Designing a minibinder against a bacterial Lrp/AsnC family regulator

Our target is a bacterial transcriptional regulator of the Lrp/AsnC family.

Its sequence is: MKTDHEAFEPDAIDLQILSILQEHGRIALTKLAEQVGLSAPSVIERVKKLEDLGVITGYHAAVDARKLGQDVTAFIGVSIGDPRTIGVFEETIQQLEDILECHHVTGEHTVLLKVKTHNTATLESLIRAIRMIDGVIRTETMVVLSTHTERTQICVNRSESPHEAGNGKRHRHASAKNLNADTKRA

We start from this 63-residue minibinder: MSEDEYRNRLARDLFDLAEQMKKDKVSKEEQKKILDRFYKNFPLISREEFDAILKEYIDYFNQ

Computed backbone of the complex, before any changes:
């Protein structure tokens, strides 16, 4: 294990870069530099730093699943009775391509899945496949009737708090919609 | 590939090349040879535009 780890402490320019790139991942680097007030090589160095540190995890196209015929979105709560089988469950879930997210959660269920599938028949087949995994004792499916907000962008809040008593800013992220990327629908 | 993507690839590759040449302490004479070969990979950029971009990058790494 390395001991020369640098803590990630973004400055205001780093946050501005992250905000812009999340909305315009293919922006011309010269234009990005102009917007943040840096030279092109200065912006490139910062972007490389953010990539190397893993703050920027990648650049990907956003795809509308309904345009590909995946008309059903659902959340599936899964209860697993034997903790020794969780590893097999997770490996099996990774093989099921209609499952987009798999979260170990608190509450009544062990795992929460987000899935997108073509129709109710394919959803039924997926639920059945999940129930056959060793250790699964119960599932609960919530079918999404409509989606009003579905976004991947992380709000980067640079606003100053006027109440800084106690030396700490509140660790609150502003929910400002500067990115205007809420047009994705299910 | 869009024009922006093409130019961004040039910008990133040039940054990496300039950084490596500084790390390896490449002579100015060898730098010219390397950069001339690099430029051949980007035929859609005029030589005049390339030279202007290059000057900005070289100045950055020499500060």
């Amino acid at each position: 294990m390395k001991t020369d780890h640098e803590a990630f402490e973004p400055d205001a320019i780093d946050l501005q870069i992250l905000s812009i790139l999340q909305e315009h991942g293919r922006i011309a680097l010269t234009k990005l530099a102009e917007q943040v007030g840096l030279s092109a090589p200065s912006v490139i160095e910062r972007v490389k730093k953010l990539e190397d540190l893993g703050v920027i995890t990648g650049y990907h196209a956003a795809v509308d699943a309904r345009k590909l015929g995946q008309d059903v979105t659902a959340f599936i709560g899964v209860s697993i009775g034997d903790p020794r089988t969780i590893g097999v469950f997770e490996e099996t879930i990774q093989q099921l391509e209609d499952i987009l997210e798999c979260h170990h959660v608190t509450g009544e269920h062990t795992v929460l899945l987000k899935v997108k599938t073509h129709n109710t028949a394919t959803l039924e087949s997926l639920i059945r496949a999940i129930r056959m995994i060793d250790g699964v004792i119960r599932t609960e499916t919530m079918v999404v009737l409509s989606t009003h907000t579905e976004r991947t962008q992380i709000c980067v809040n640079r606003s100053e708090s006027p109440h800084e008593a106690g030396n700490g800013k509140r660790h609150r992220h502003a929910s400002a919609k500067n990115l205007n990327a809420d047009t994705k629908r299910a | 590939m869009s024009e922006d993507e093409y130019r961004n690839r040039l910008a990133r590759d040039l940054f990496d090349l300039a950084e490596q040449m500084k790390k390896d302490k490449v002579s100015k004479e060898e730098q010219k040879k390397i950069l001339d070969r690099f430029y051949k990979n980007f035929p859609l950029i005029s030589r005049e535009e390339f030279d202007a971009i290059l000057k900005e990058y070289i100045d950055y790494f020499n500060q």

Every structure and every effect on binding described here is a computational prediction rather than a measurement.

Let's begin with N8V, in the binder's first helix. According to the prediction, this mutant binds far worse than the starting design. N8 hydrogen bonds to the backbone of the target's I27 and L29 and rests against A28 and L29. Valine's side chain cannot form such bonds, which may be why the mutant finds no reliable position on the target.

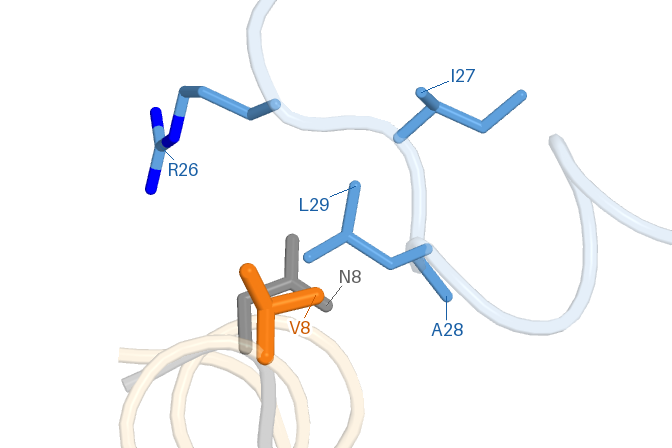
N8V laid onto the earlier pose near target residues R26 to L29, with the old side chain gray, the new one orange and the target's residues blue. In every panel, a dashed line is a polar contact in that particular model; only those that persist from model to model count as bonds in the text.

Now take Y60Q, in the third helix. Its predicted outcome for engagement of the target is a large loss. Y60 lies against the target's P41, S42 and E45 and hydrogen bonds to E45. With glutamine, the binder's placement becomes uncertain. Glutamine can still make hydrogen bonds, so the missing ring is the likelier problem.

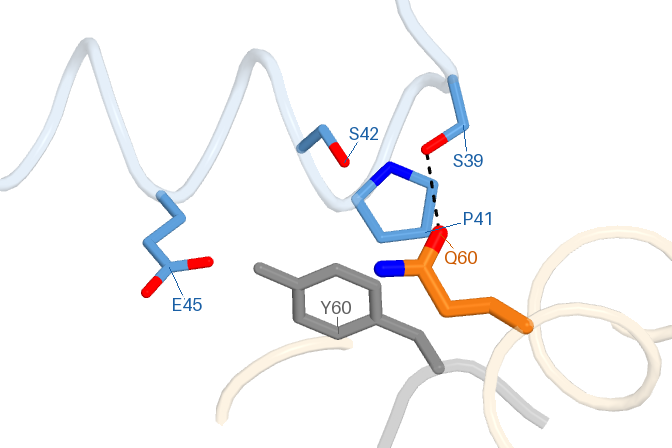
Y60Q beside the target's S39, P41, S42 and E45.

Swapped into the starting design, N8E severely impairs modelled binding. No clear arrangement of the complex emerges. Asparagine can donate a hydrogen bond to a backbone carbonyl and charged glutamate cannot, so it probably suits the target's backbone around I27 poorly.

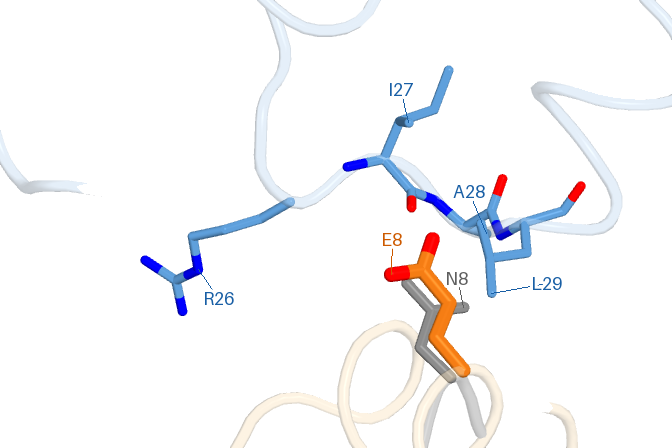
N8E laid onto the earlier pose, with the target's R26 to L29.

Next we combine E5W, D16W and E56L. This mutant is predicted to bind far worse than the starting design. In the first helix, E5 and D16 form salt bridges with the target's R26 and K48. In the third, E56 bonds to the backbone of the target's A40 and touches P41. Hydrophobic replacements cannot keep those polar links, and no dependable pose remains, though we cannot say which replacement costs most.

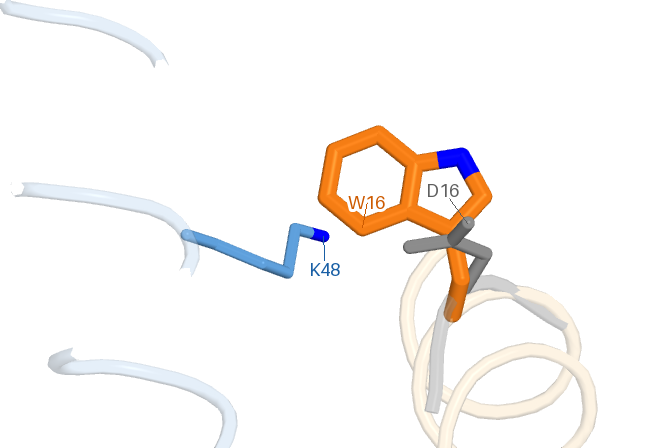
D16W laid onto the earlier pose, with the target's K48.

What about N8D, E19S and Y60F together? The computed outcome is essentially no change, so we keep the starting design. D8 loses the bond to the target's I27 but bonds to the backbone of L29 and T30. S19, in the first helix, gives up a salt bridge with the target's K48, while F60 keeps tyrosine's packing without its hydrogen bond. Elsewhere, the binder's D4 trades contact with A28 for a salt bridge with K31, its R12 trades a salt bridge with E51 for contact with L29, and its E56 loses the bond to A40. Gains and losses may be cancelling.

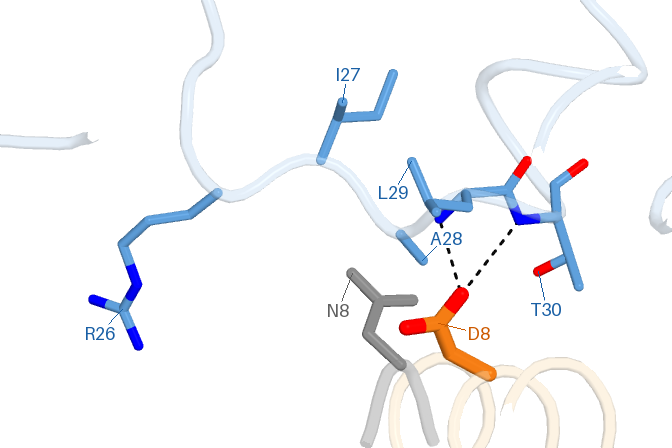
N8D beside the target's R26 to T30.

Introducing Y39H, Y57F and I58T does not appreciably alter predicted binding, and we carry none forward. Binder positions 39 and 58, in the second and third helices, make no lasting target contact before or after. F57 sits against the target's P41 and I44 just as tyrosine does, which suggests that the hydroxyl is dispensable.

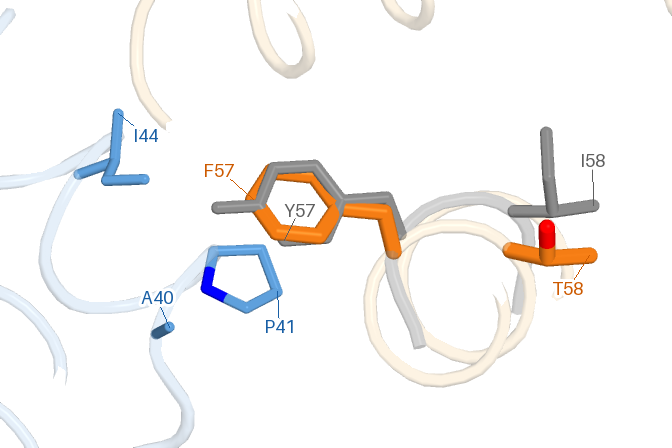
Y57F and I58T, with the target's A40, P41 and I44.

Here is N8D on its own. According to the prediction, it binds worse than the starting design. Asparagine's backbone bonds give way to an uncertain pose, plausibly because aspartate lacks a donor for the target's I27. Its two earlier companions may therefore have been offsetting a cost.

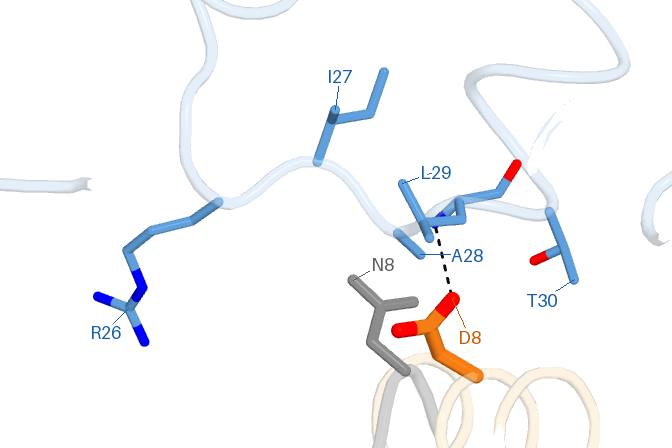
N8D alone, with the target's R26 to T30.

For Y60N, the expected outcome is a large loss of binding. Where tyrosine covers the target's P41, S42 and E45, asparagine yields no trustworthy placement. As with glutamine, an amide seems a poor substitute for a broad ring against proline.

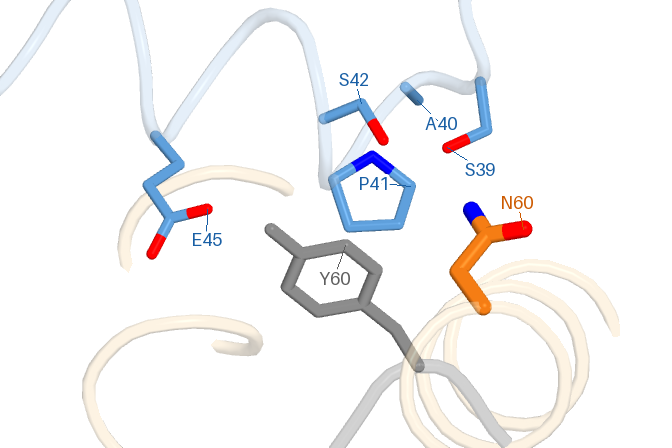
Y60N laid onto the earlier pose, near the target's P41, S42 and E45.

Swapped in together, L10M, Y57F and Y60F boost predicted binding, and this becomes the best design so far. Position 10, in the first helix, has no persistent target contact either way. F57 still meets the target's P41 and I44, and F60 still meets P41, S42 and E45, without the hydrogen bond to E45. Less polar rings may suit this patch, but we cannot credit any one replacement.

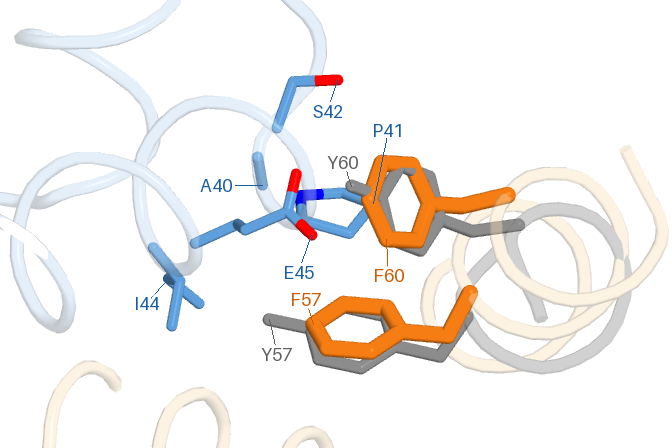
Y57F and Y60F, with the target's P41, S42, I44 and E45.

On that background we try E5T, R12V and F60H. The mutant is computed to bind far worse than the best design so far. E5 and R12 lose their salt bridges with the target's R26 and E51, and their short replacements only graze the surface. H60 keeps contact with the target's P41 and hydrogen bonds to S42 and E45. Those bonds apparently cannot make up for the lost charge pairs and packing.

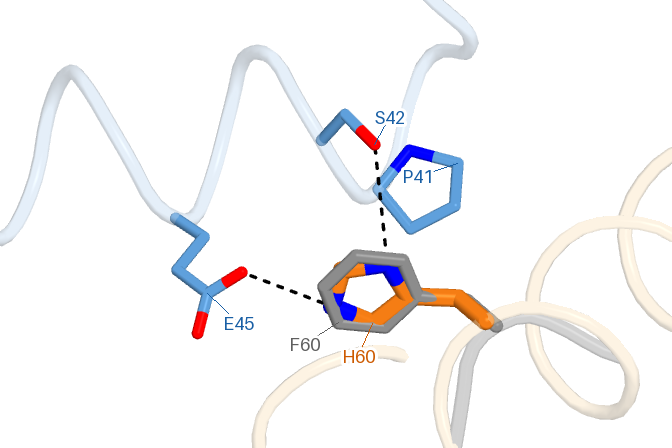
F60H beside the target's P41, S42 and E45.

Now consider N8Q. The modelled outcome for engagement of the target is a large loss. Glutamine still touches the target's L29, but the bonds to the I27 and L29 backbone disappear, along with the A28 contact. It has the same amide as asparagine, one carbon farther out, so the exact placement of the donor seems to matter.

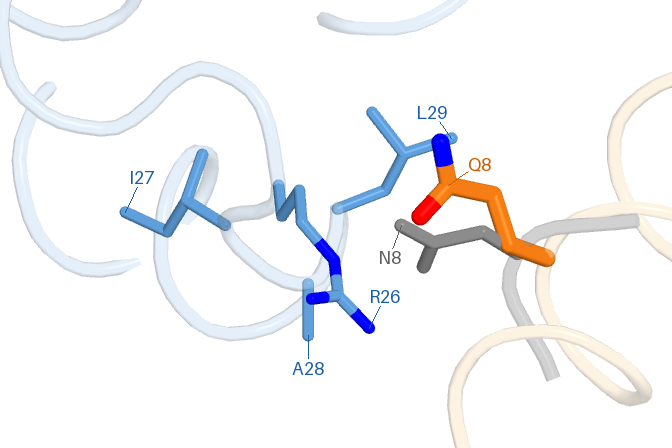
N8Q beside the target's R26 to L29.

Placed in the second helix, K32R leaves predicted binding about the same, and we set it aside. Neither side chain makes regular contact with the target, and both are positively charged.

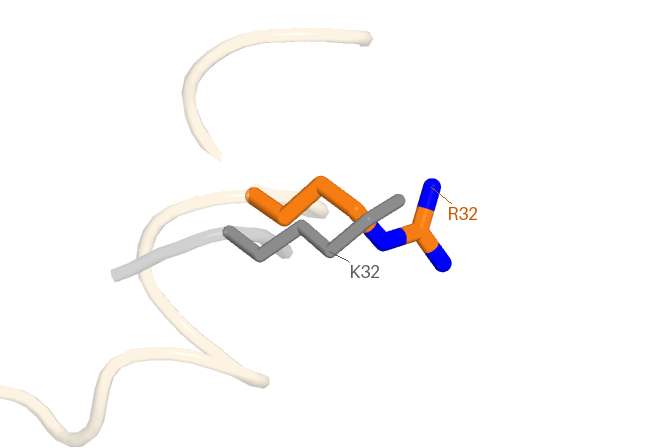
K32R, with no target residue close enough to be drawn.

The next mutant carries K40L, I58T and F60Y. According to the prediction, it binds worse than the best design so far. Position 40, in the second helix, and position 58 have no stable target contacts before or after. Y60 regains its hydrogen bond to the target's E45 but now packs only against P41 and S42. That fits a preference for phenylalanine, although the other replacements could be acting through the binder's fold.

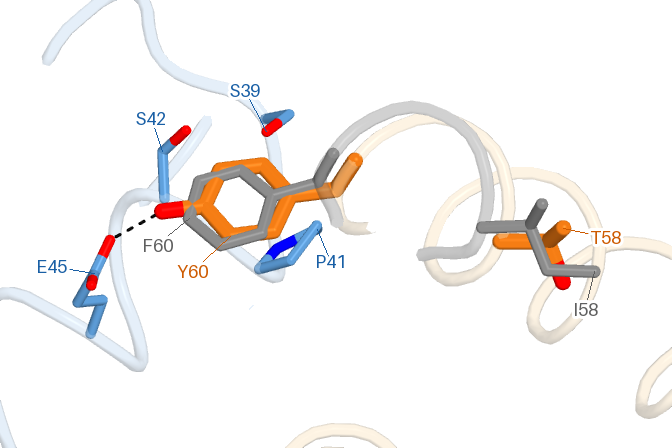
F60Y and I58T, with the target's S39, P41, S42 and E45.

With N8M, E56N and F57I, the predicted outcome is a large loss of binding. Beforehand, N8 holds the target's I27 and L29 backbone, E56 touches S39 and P41, and F57 covers P41 and I44. Afterwards, the binder cannot be placed with confidence. Losing a donor at position 8 and a ring at 57 could both hurt, but we cannot separate the three effects.

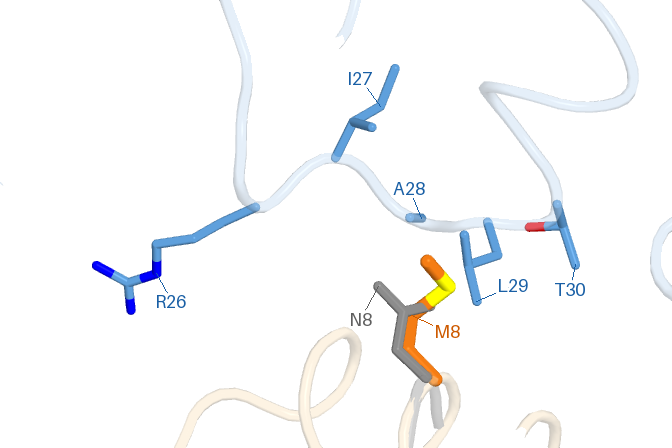
N8M laid onto the earlier pose, with the target's R26 to T30.

Swapped into the first helix, F15D greatly weakens computed binding. F15 nestles against the target's P41, I44, E45 and K48, whereas aspartate leaves no well-defined complex. It likely fails by removing a large hydrophobic surface and putting a negative charge near the target's E45.

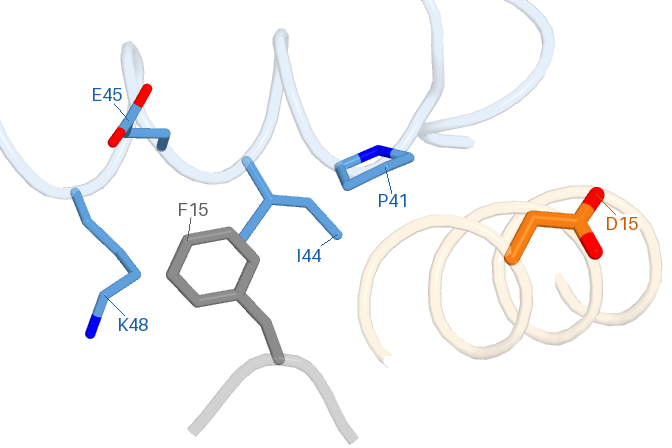
F15D laid onto the earlier pose, with the target's P41, I44, E45 and K48.

Let's turn to L54A, in the third helix. This mutant is predicted to bind better than the best design so far, and we keep it. Neither leucine nor alanine makes sustained contact with the target, but the binder's F57 now also reaches the target's A40. A smaller side chain may let the helix settle differently, though the contacts alone don't establish that.

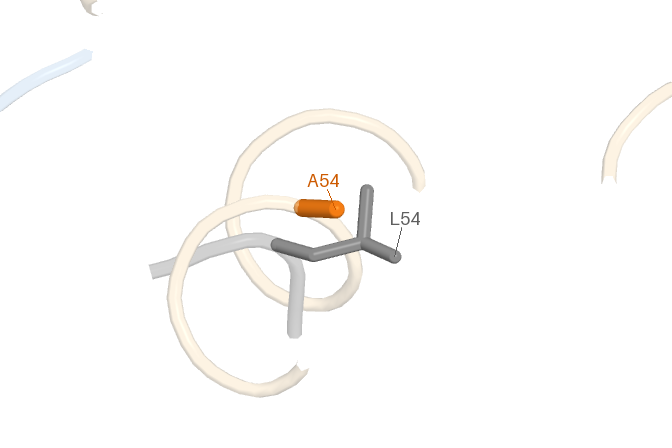
L54A, with no target residue near enough to be drawn.

For F60W, the modelled outcome is no real change in binding, so phenylalanine stays. Tryptophan covers the same target residues, P41, S42 and E45, and adds a hydrogen bond to S42. There appears to be room for a larger ring, but no net reward for the extra bond.

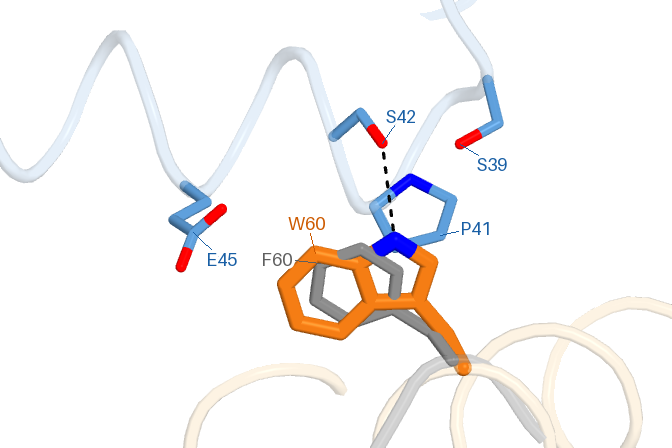
F60W beside the target's S39, P41, S42 and E45.

Swapped into the best design so far, N8W improves predicted binding, and we keep it. Tryptophan retains the hydrogen bond to the target's I27 backbone and the packing against L29. It gives up the L29 backbone bond and the A28 contact, but reaches L32. Its ring NH presumably stands in for asparagine's donor, while its broad face suits the two leucines.

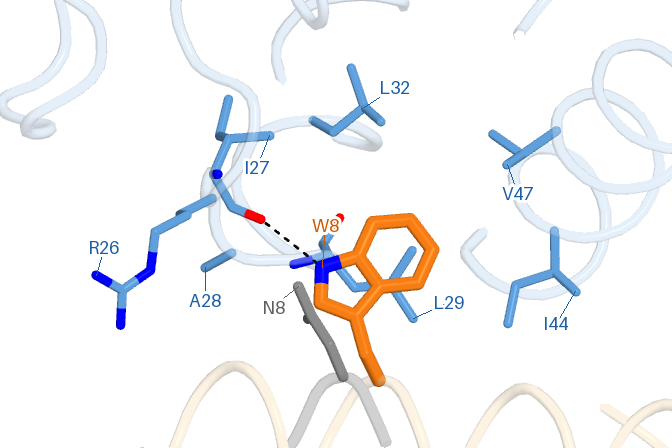
N8W with the target's R26 to L29, L32, I44 and V47.

That gives us the best design overall, carrying N8W, L10M, L54A, Y57F and Y60F. It is predicted to bind far better than the starting design, with a confidently modelled interface.

Its sequence is: MSEDEYRWRMARDLFDLAEQMKKDKVSKEEQKKILDRFYKNFPLISREEFDAIAKEFIDFFNQ

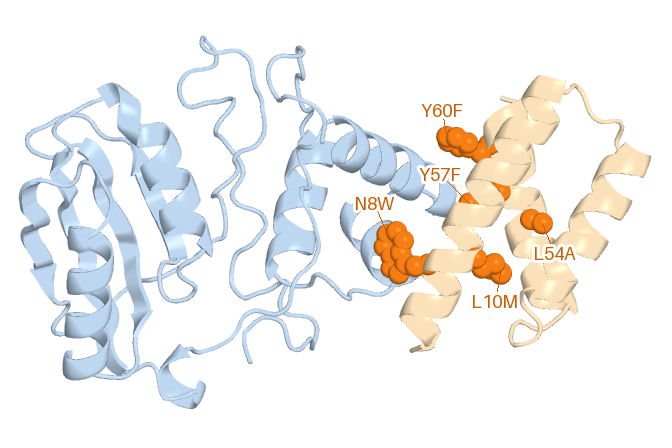
The whole final complex, with the target pale blue, the binder pale orange and the side chains that differ from the start as orange spheres.

So what does this target want? At binder position 8, the predictions favor a side chain that can donate a hydrogen bond to the target's I27 backbone, best of all tryptophan, which also lies against L29 and L32. Around the target's P41, they favor hydrophobic aromatic rings at binder positions 15, 57 and 60. Phenylalanine serves at all three, and tryptophan does about as well at 60. They also favor alanine over leucine at position 54, outside the direct contacts.

The favored design keeps the binder's E5, R12 and D16 paired with the target's R26, E51 and K48, although we only see those charges replaced in combinations. The predictions argue against valine, glutamine or an acid at position 8, aspartate at 15, and an amide at 60. At that last position, they favor preserving the ring's packing over adding hydrogen bonds.